# Antibody recognition of a Cyanophyceae mobilization protein

Target, a mobilization protein from Cyanophyceae: MSISRPKRIVVYVSEAEAKAIKQAAKPTKSASFLRRLGLCPPPVLVSHRDLYSHLSRLNKALADLGERYAATAPDSLLQDLRELHQSNLEIQRTLTPVIQGEDNYDHQDG

Starting antibody Fv, with each chain numbered sequentially: VH: QVQLQESGPGLVKPSETLSLTCTVSGFSISNYNGHWVRQAPGKGLEWLGVIDKKGSTYYNTPFTSRLTISVDTSKNQFSLKLSSVTAADTAVYYCARGDHITLDHWGQGTLVTVSS VL: EIVLTQSPDFQSVTPKEKVTITCRASQSVVWYLHWYQQKPDQSPKLLIKHAKRLESGIPSRFSGSGSGTDFTLTINSLEAEDAATYYCQQYFVYPLTFGQGTKLEIK

Co-folded model of the target and the binder:
């Protein structure tokens, strides 16, 4: 069942802005994209930097847990701890350029 | 019981491709990771790469352009191809089973000599 | 890439003495480290996994310790059959790497 949307909001944009919005919206329509962004509540601000820090703390906890039980735990458990540790490190690796980009943007655009 | 056996030519000419096969028994290679490790005469162990049970491969940095590891689950085998070999590639080549995070069983090793 | 540096490279040892072999990692490998024994003309044999866990069938005179960057393999009372080369190996990240080896001989 489709939702009725009888109201219209008009936004005037430059040619460059229209092109950028259209590209960012792909594969969706620009109107749907803008509606989604506008209806998204301000995120509970877990910044990318905060997420990175939480993953560091989790990885320390995983390392400490594995070290405490390394002599006695089943190998399958130790493998699971390693895989979780590596998955978290991969997430951190993908966050690094995003955090650096956010730092540069904040300084440049004020 | 778990066994791994390397097979392939013991002599390879420079610039050609070194090709080895590891035949395993006592387990299904589809449930384990397949590793290759080599040891030059009188030298230490050098990890070459792995094919994991999902079919993904990871290679040691010096070999990324020359090394191919593949698996044939129907024959219970995994294989190594190392292209453009030189005398520096002369070594004993071992295959090994990766059980979780451990190379727990190794083949006997096969010496491959690269000589003109 | 994580480099493992063992010490010493070579040691000549009297039977029944205590032997200590060290392995230093260029960056933390947490506890993701194995020890292998390789006798002449044989394949490597797993001795200790996860830094501290003795593999089944390995004599209790062998033990491992350490975490982070510094690891130790200890042989409490050396037997003649322990003459071999010993390798540490990290499995924290790819590529997997081995130490350069420590050769033990009997005096």
């Amino acid at each position: 069942m489709s939702i009725s949307r009888p109201k219209r909001i008009v936004v005037y944009v430059s040619e460059a802005e229209a092109k950028a919005i259209k590209q960012a919206a792909k594969p969706t329509k620009s109107a749907s994209f803008l509606r989604r962004l506008g209806l998204c509540p301000p995120p509970v601000l877990v910044s990318h930097r905060d997420l990175y820090s939480h993953l560091s703390r989790l990885n320390k906890a995983l390392a400490d847990l594995g070290e405490r039980y390394a002599a006695t735990a089943p190998d399958s458990l130790l493998q699971d701890l390693r895989e979780l540790h590596q998955s978290n490190l991969e997430i951190q690796r993908t966050l690094t350029p995003v955090i650096q980009g956010e730092d540069n943007y904040d300084h440049q655009d004020g | 019981q778990v066994q791994l056996q390397e097979s392939g030519p013991g002599l390879v000419k420079p610039s050609e491709t070194l090709s080895l096969t590891c035949t395993v028994s006592g387990f299904s290679i589809s449930n384990y990771n397949g590793h290759w490790v080599r040891q030059a005469p009188g030298k230490g162990l050098e990890w070459l790469g792995v094919i994991d049970k999902k079919g993904s491969t990871y290679y040691n940095t010096p070999f990324t352009s020359r090394l191919t590891i593949s698996v044939d689950t129907s024959k219970n085998q995994f294989s190594l191809k190392l292209s453009s070999v030189t005398a520096a590639d002369t070594a004993v080549y071992y295959c090994a089973r990766g059980d979780h995070i451990t190379l727990d069983h190794w083949g006997q090793g096969t010496l491959v000599t690269v000589s003109s | 890439e994580i480099v493992l540096t063992q010490s010493p490279d070579f040691q000549s040892v009297t039977p029944k003495e205590k032997v200590t072999i060290t392995c230093r990692a260029s960056q933390s490998v947490v506890w993701y480290l194995h020890w292998y024994q390789q006798k002449p003309d044989q394949s490597p044999k797993l001795l200790i996994k996860h830094a501290k866990r003795l593999e089944s069938g390995i004599p209790s005179r062998f033990s491992g310790s350490g975490s982070g960057t510094d690891f130790t393999l200890t042989i409490n009372s050396l037997e003649a059959e322990d003459a071999a080369t010993y390798y540490c190996q990290q499995y924290f990240v790819y590529p997997l790497t081995f130490g350069q080896g420590t050769k033990l001989e009997i005096k």

All structures and binding outcomes described here were computational predictions, and none was measured.

## The light-chain CDR-L1 and CDR-L3 loops

The first swap, light-chain W31F, was computed to be favorable. In CDR-L1, Trp31 had hydrogen-bonded to the backbone of target Ala63 and rested against Gly66, Glu67 and Leu78. Phenylalanine gave up that bond, kept the other contacts and reached target Ala70, while light-chain Tyr32 gained a hydrogen bond to the backbone of target Arg82. The smaller ring may have fitted the helical surface better, although light-chain Ser67 lost its hydrogen bond to target Glu67. This variant became the reference, the running best on which later swaps were made and judged.

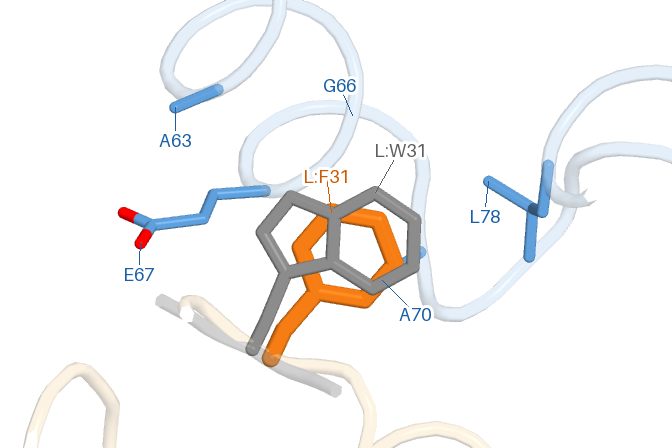
Light-chain W31F, with the old side chain in gray, the new one in orange, and target Ala63, Gly66, Glu67, Ala70 and Leu78 in blue. Dashes in these pictures mark polar contacts in a single prediction; the text counts only contacts that most of the models share.

Light-chain Y94I left predicted affinity about the same and was not retained. Both side chains only grazed target Arg82 from CDR-L3, so the ring apparently had little to contribute.

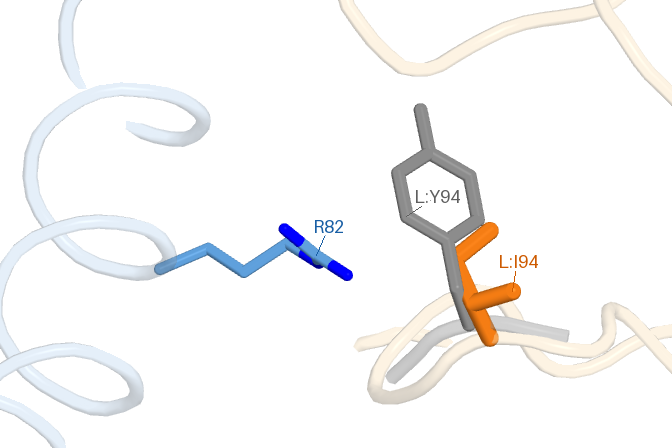
Light-chain Y94I beside target Arg82.

Light-chain Y32N brought a large predicted loss and was discarded. Asparagine still touched target Arg82 but did not reproduce the tyrosine's hydrogen bond to its backbone, probably because it was too short. Its CDR-L1 neighbors, light-chain Val30 and Phe31, also lost contact with target Glu67.

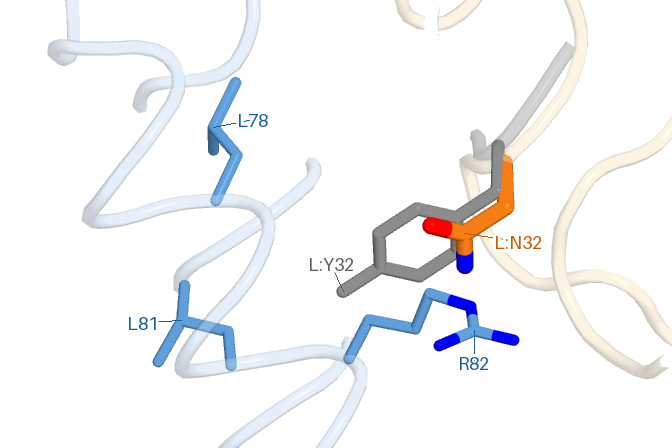
Light-chain Y32N with target Leu78, Leu81 and Arg82.

## The loops around target Leu78 and Arg82

The next round, heavy-chain I101P + light-chain Y91H, was computed to be unfavorable, and the reference stood. Ile101 in CDR-H3 had lain against target Leu78 and Gln79, whereas proline met only Gln79. Light-chain position 91 kept its backbone hydrogen bond to target Arg82. Reduced hydrophobic contact or proline's constraint on the loop could explain the result, but the two swaps were not tested separately.

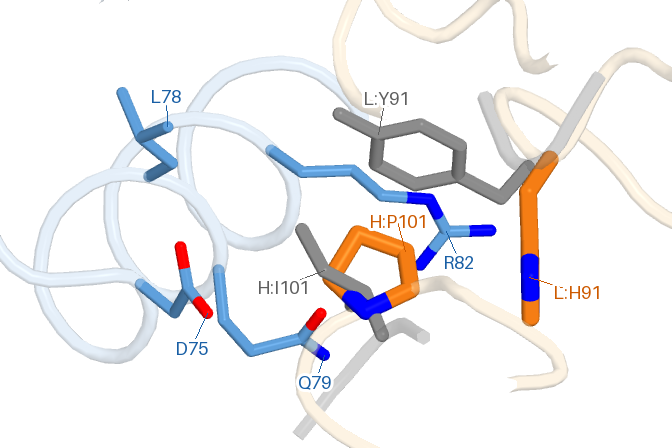
Heavy-chain I101P + light-chain Y91H with target Asp75, Leu78, Gln79 and Arg82.

Light-chain V93Q was predicted to be tolerated, without displacing the reference. Like valine, the longer, polar glutamine made only marginal contact with target Arg82 and Gln86, which suggested that this CDR-L3 side chain lay at the rim of the interface.

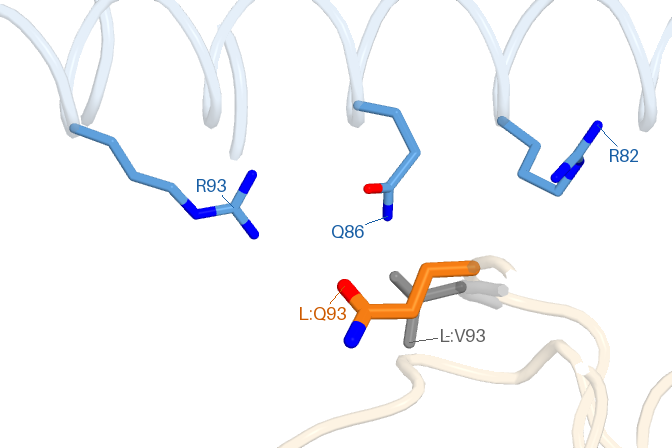
Light-chain V93Q with target Arg82, Gln86 and Arg93.

Heavy-chain T102N + light-chain Y32D was predicted to be severely damaging and was dropped. Thr102 in CDR-H3 had scarcely reached target Asp75, while Tyr32 had leaned on target Arg82 and bonded to its backbone. The variant could not be placed reliably on the target, so its contacts were unknown. Losing the tyrosine was a plausible cause, given Y32N, although the heavy-chain swap may have contributed.

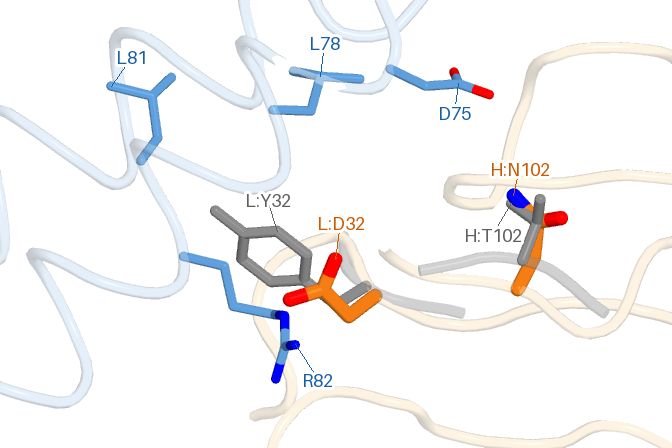
Heavy-chain T102N + light-chain Y32D with target Asp75, Leu78, Leu81 and Arg82.

With light-chain Y94E, predicted affinity hardly moved, and the reference kept its tyrosine. Glutamate can pair with arginine, but here it remained at the fringe of target Arg82, as tyrosine had, and formed no salt bridge.

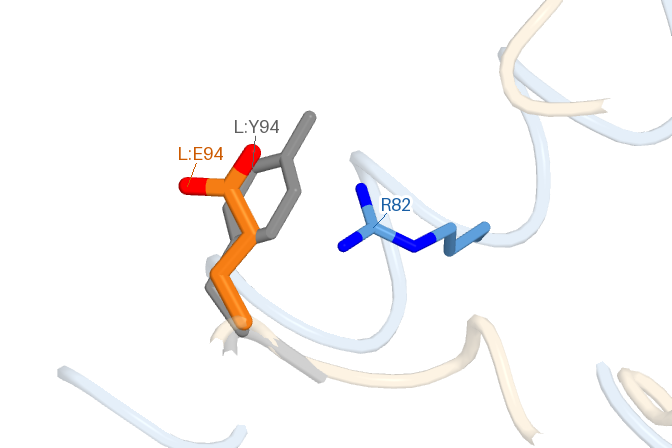
Light-chain Y94E beside target Arg82.

## CDR-L1 against the target helices

Predicted affinity increased with light-chain F31I, which became the reference. Isoleucine preserved the contacts with target Gly66, Glu67 and Ala70 but no longer reached Leu78, nor did heavy-chain Ile101. Light-chain Lys52, Ser67 and Tyr91 gained contacts with target Ala70, Glu67 and Arg82, respectively, while light-chain Val30 lost touch with Glu67. Glycine and alanine leave a helix face shallow, and a compact hydrophobic side chain may have let the surrounding light chain settle closer to it.

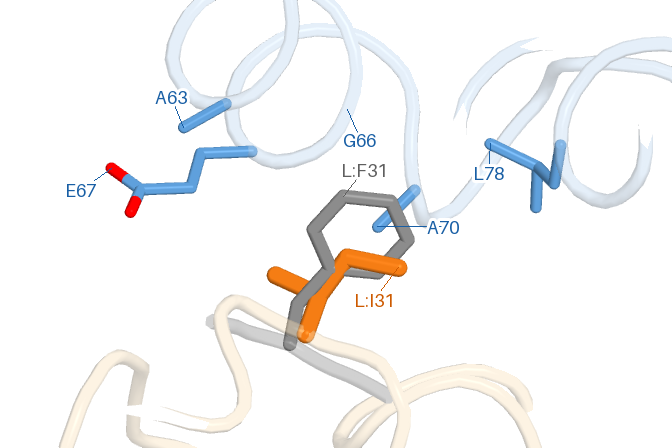
Light-chain F31I with target Ala63, Gly66, Glu67, Ala70 and Leu78.

Light-chain I31L was computed to be neutral, so isoleucine stayed. Leucine covered the same target residues, Gly66, Glu67 and Ala70. Heavy-chain Ile101 regained target Leu78, while light-chain Tyr91 ceased to rest against target Arg82. The patch seemed indifferent to where the aliphatic side chain branched.

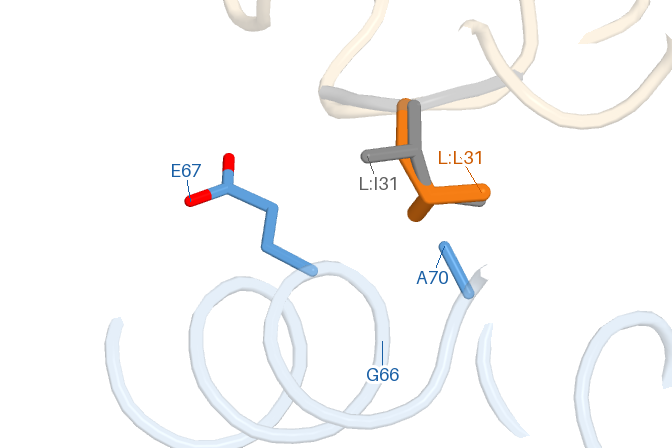
Light-chain I31L with target Gly66, Glu67 and Ala70.

In the round with light-chain Y32V, predicted affinity decreased sharply, and the swap was rejected. Valine made no persistent target contact, forfeiting both the tyrosine's packing against target Arg82 and its hydrogen bond. Hydrophobicity alone apparently could not replace a long aromatic side chain tipped with a hydroxyl.

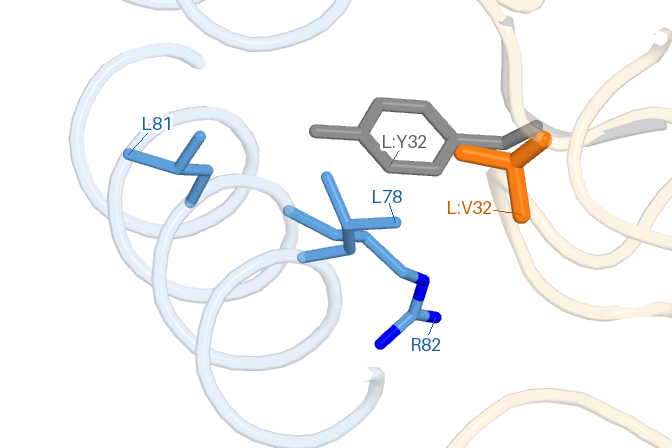
Light-chain Y32V with target Leu78, Leu81 and Arg82.

## CDR-L3 and the light-chain rim

Light-chain Y91H + V93S gave a predicted gain and was carried forward as the reference. His91 retained the backbone hydrogen bond to target Arg82 but lacked the tyrosine's packing against it. Ser93, like valine, only brushed target Arg82 and Gln86. These contacts did not explain the gain, and neither swap could be credited alone. Y91H had also been part of the unfavorable pair with heavy-chain I101P, which cast suspicion on the proline, although the reference had changed in between.

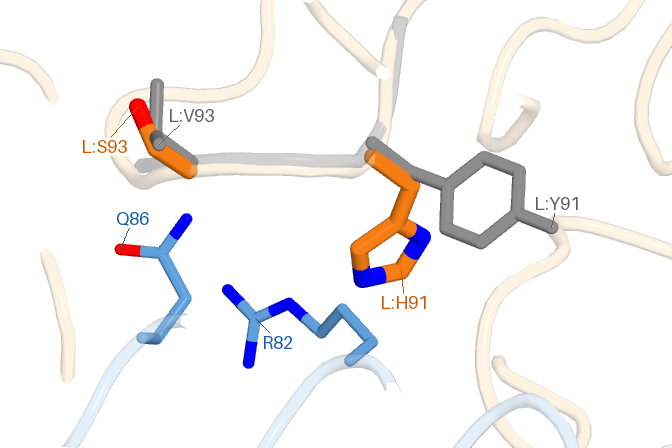
Light-chain Y91H + V93S with target Arg82 and Gln86.

Light-chain F92D was computed to be strongly unfavorable and was set aside. The phenyl ring had spread across target His85, Gln86 and Leu89. Aspartate lost that packing, although it kept the backbone hydrogen bonds to target Arg82 and Gln86 and added a side-chain bond to Gln86. Heavy-chain His100 also gained a hydrogen bond to target Gln79. The new polar contacts seemingly could not repay the loss of buried nonpolar surface.

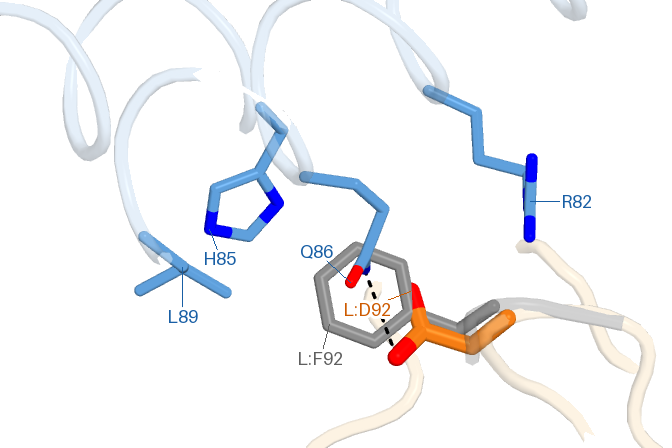
Light-chain F92D with target Arg82, His85, Gln86 and Leu89.

Light-chain I31L + K52S was predicted to be tolerated, leaving the reference unchanged. Leucine again matched isoleucine's contacts with target Gly66, Glu67 and Ala70. In CDR-L2, Lys52 had by then only skimmed target Glu67, Ala70 and Ala71, and serine skimmed Ala71 alone. The lysine's charge thus appeared dispensable. New contacts from light-chain Val30 to target Glu67 and light-chain His50 to target Asp75 brought no evident benefit.

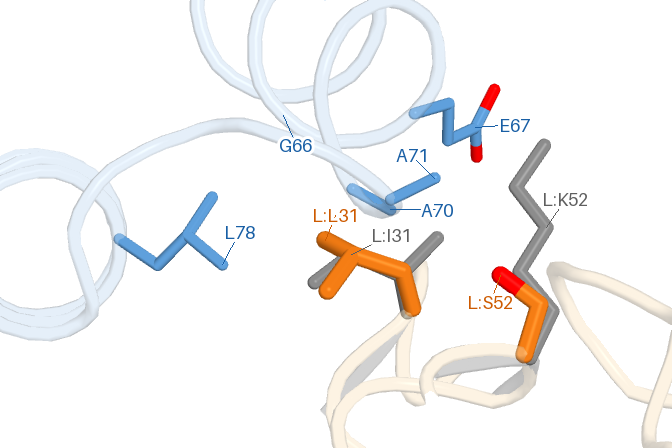
Light-chain I31L + K52S with target Gly66, Glu67, Ala70, Ala71 and Leu78.

Light-chain F92Y produced a predicted loss and was not kept. Tyrosine preserved the backbone hydrogen bonds and the packing against target His85, Gln86 and Leu89, and it added a hydrogen bond to His85. The contacts therefore did not account for the outcome. One possibility was that removing water from the hydroxyl cost more than its bond returned.

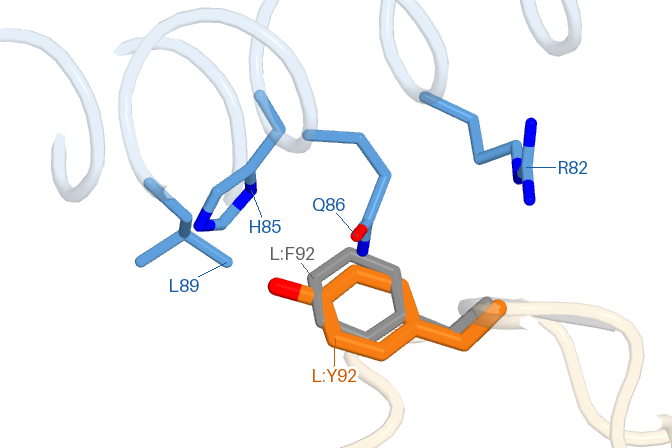
Light-chain F92Y with target Arg82, His85, Gln86 and Leu89.

Light-chain Y94F made no appreciable difference to predicted affinity, and the reference remained. With or without its hydroxyl, the ring made only glancing contact with target Arg82, as isoleucine and glutamate had.

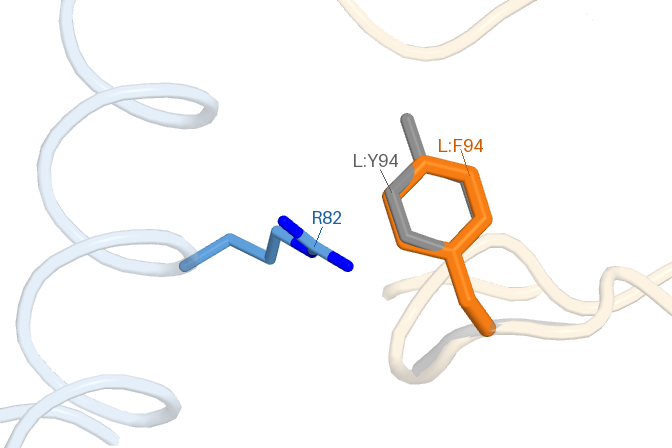
Light-chain Y94F beside target Arg82.

## The interface as a whole

The best design overall carried light-chain W31I + Y91H + V93S: VH: QVQLQESGPGLVKPSETLSLTCTVSGFSISNYNGHWVRQAPGKGLEWLGVIDKKGSTYYNTPFTSRLTISVDTSKNQFSLKLSSVTAADTAVYYCARGDHITLDHWGQGTLVTVSS VL: EIVLTQSPDFQSVTPKEKVTITCRASQSVVIYLHWYQQKPDQSPKLLIKHAKRLESGIPSRFSGSGSGTDFTLTINSLEAEDAATYYCQQHFSYPLTFGQGTKLEIK

It showed a large predicted gain over the starting design, and its interface was modelled with moderate confidence.

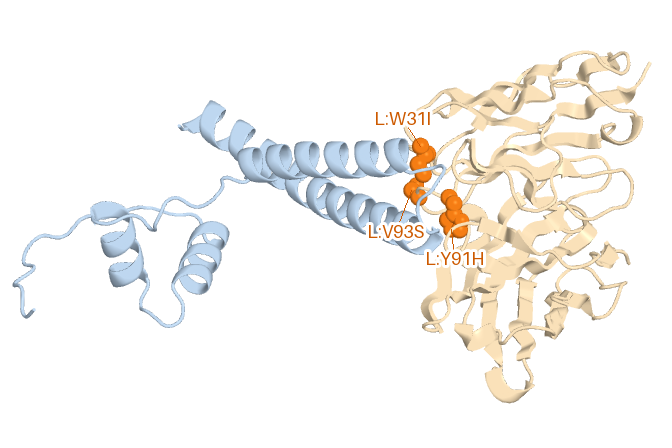
The final complex, with the target in pale blue, the binder in pale orange, and the side chains that differ from the start as orange spheres.

The predictions favored two light-chain aromatic anchors on the target helix spanning Leu78 to Leu89. Position 32 called for tyrosine, which in the final model lay against target Leu78 and Arg82 and hydrogen-bonded to both backbones. Position 92 called for phenylalanine over target His85, Gln86 and Leu89. Against the shallow target patch at Gly66 and Ala70, light-chain position 31 did best with isoleucine or leucine. Light-chain His91 and Ser93 were favored as a pair, while position 94 accepted aromatic, aliphatic and acidic side chains.

Other contacts were never tested alone. Light-chain Lys49 and Arg53 formed salt bridges with target Asp75, and light-chain His50 hydrogen-bonded to it. Arg53 also bonded to the target loop backbone at Ala70, Ala71 and Ala73. Heavy-chain His100 and Ile101 together covered target Asp75, Ser76, Leu78 and Gln79, while heavy-chain Asp99 placed a potentially repulsive charge near Asp75.

The predictions argued against short side chains at light-chain position 32, bulky rings at 31 and polar groups at 92, even ones that added a hydrogen bond. Less certainly, they argued against proline at heavy-chain position 101. They favored a binder that kept both aromatic anchors and met the shallow helix face with a compact aliphatic side chain.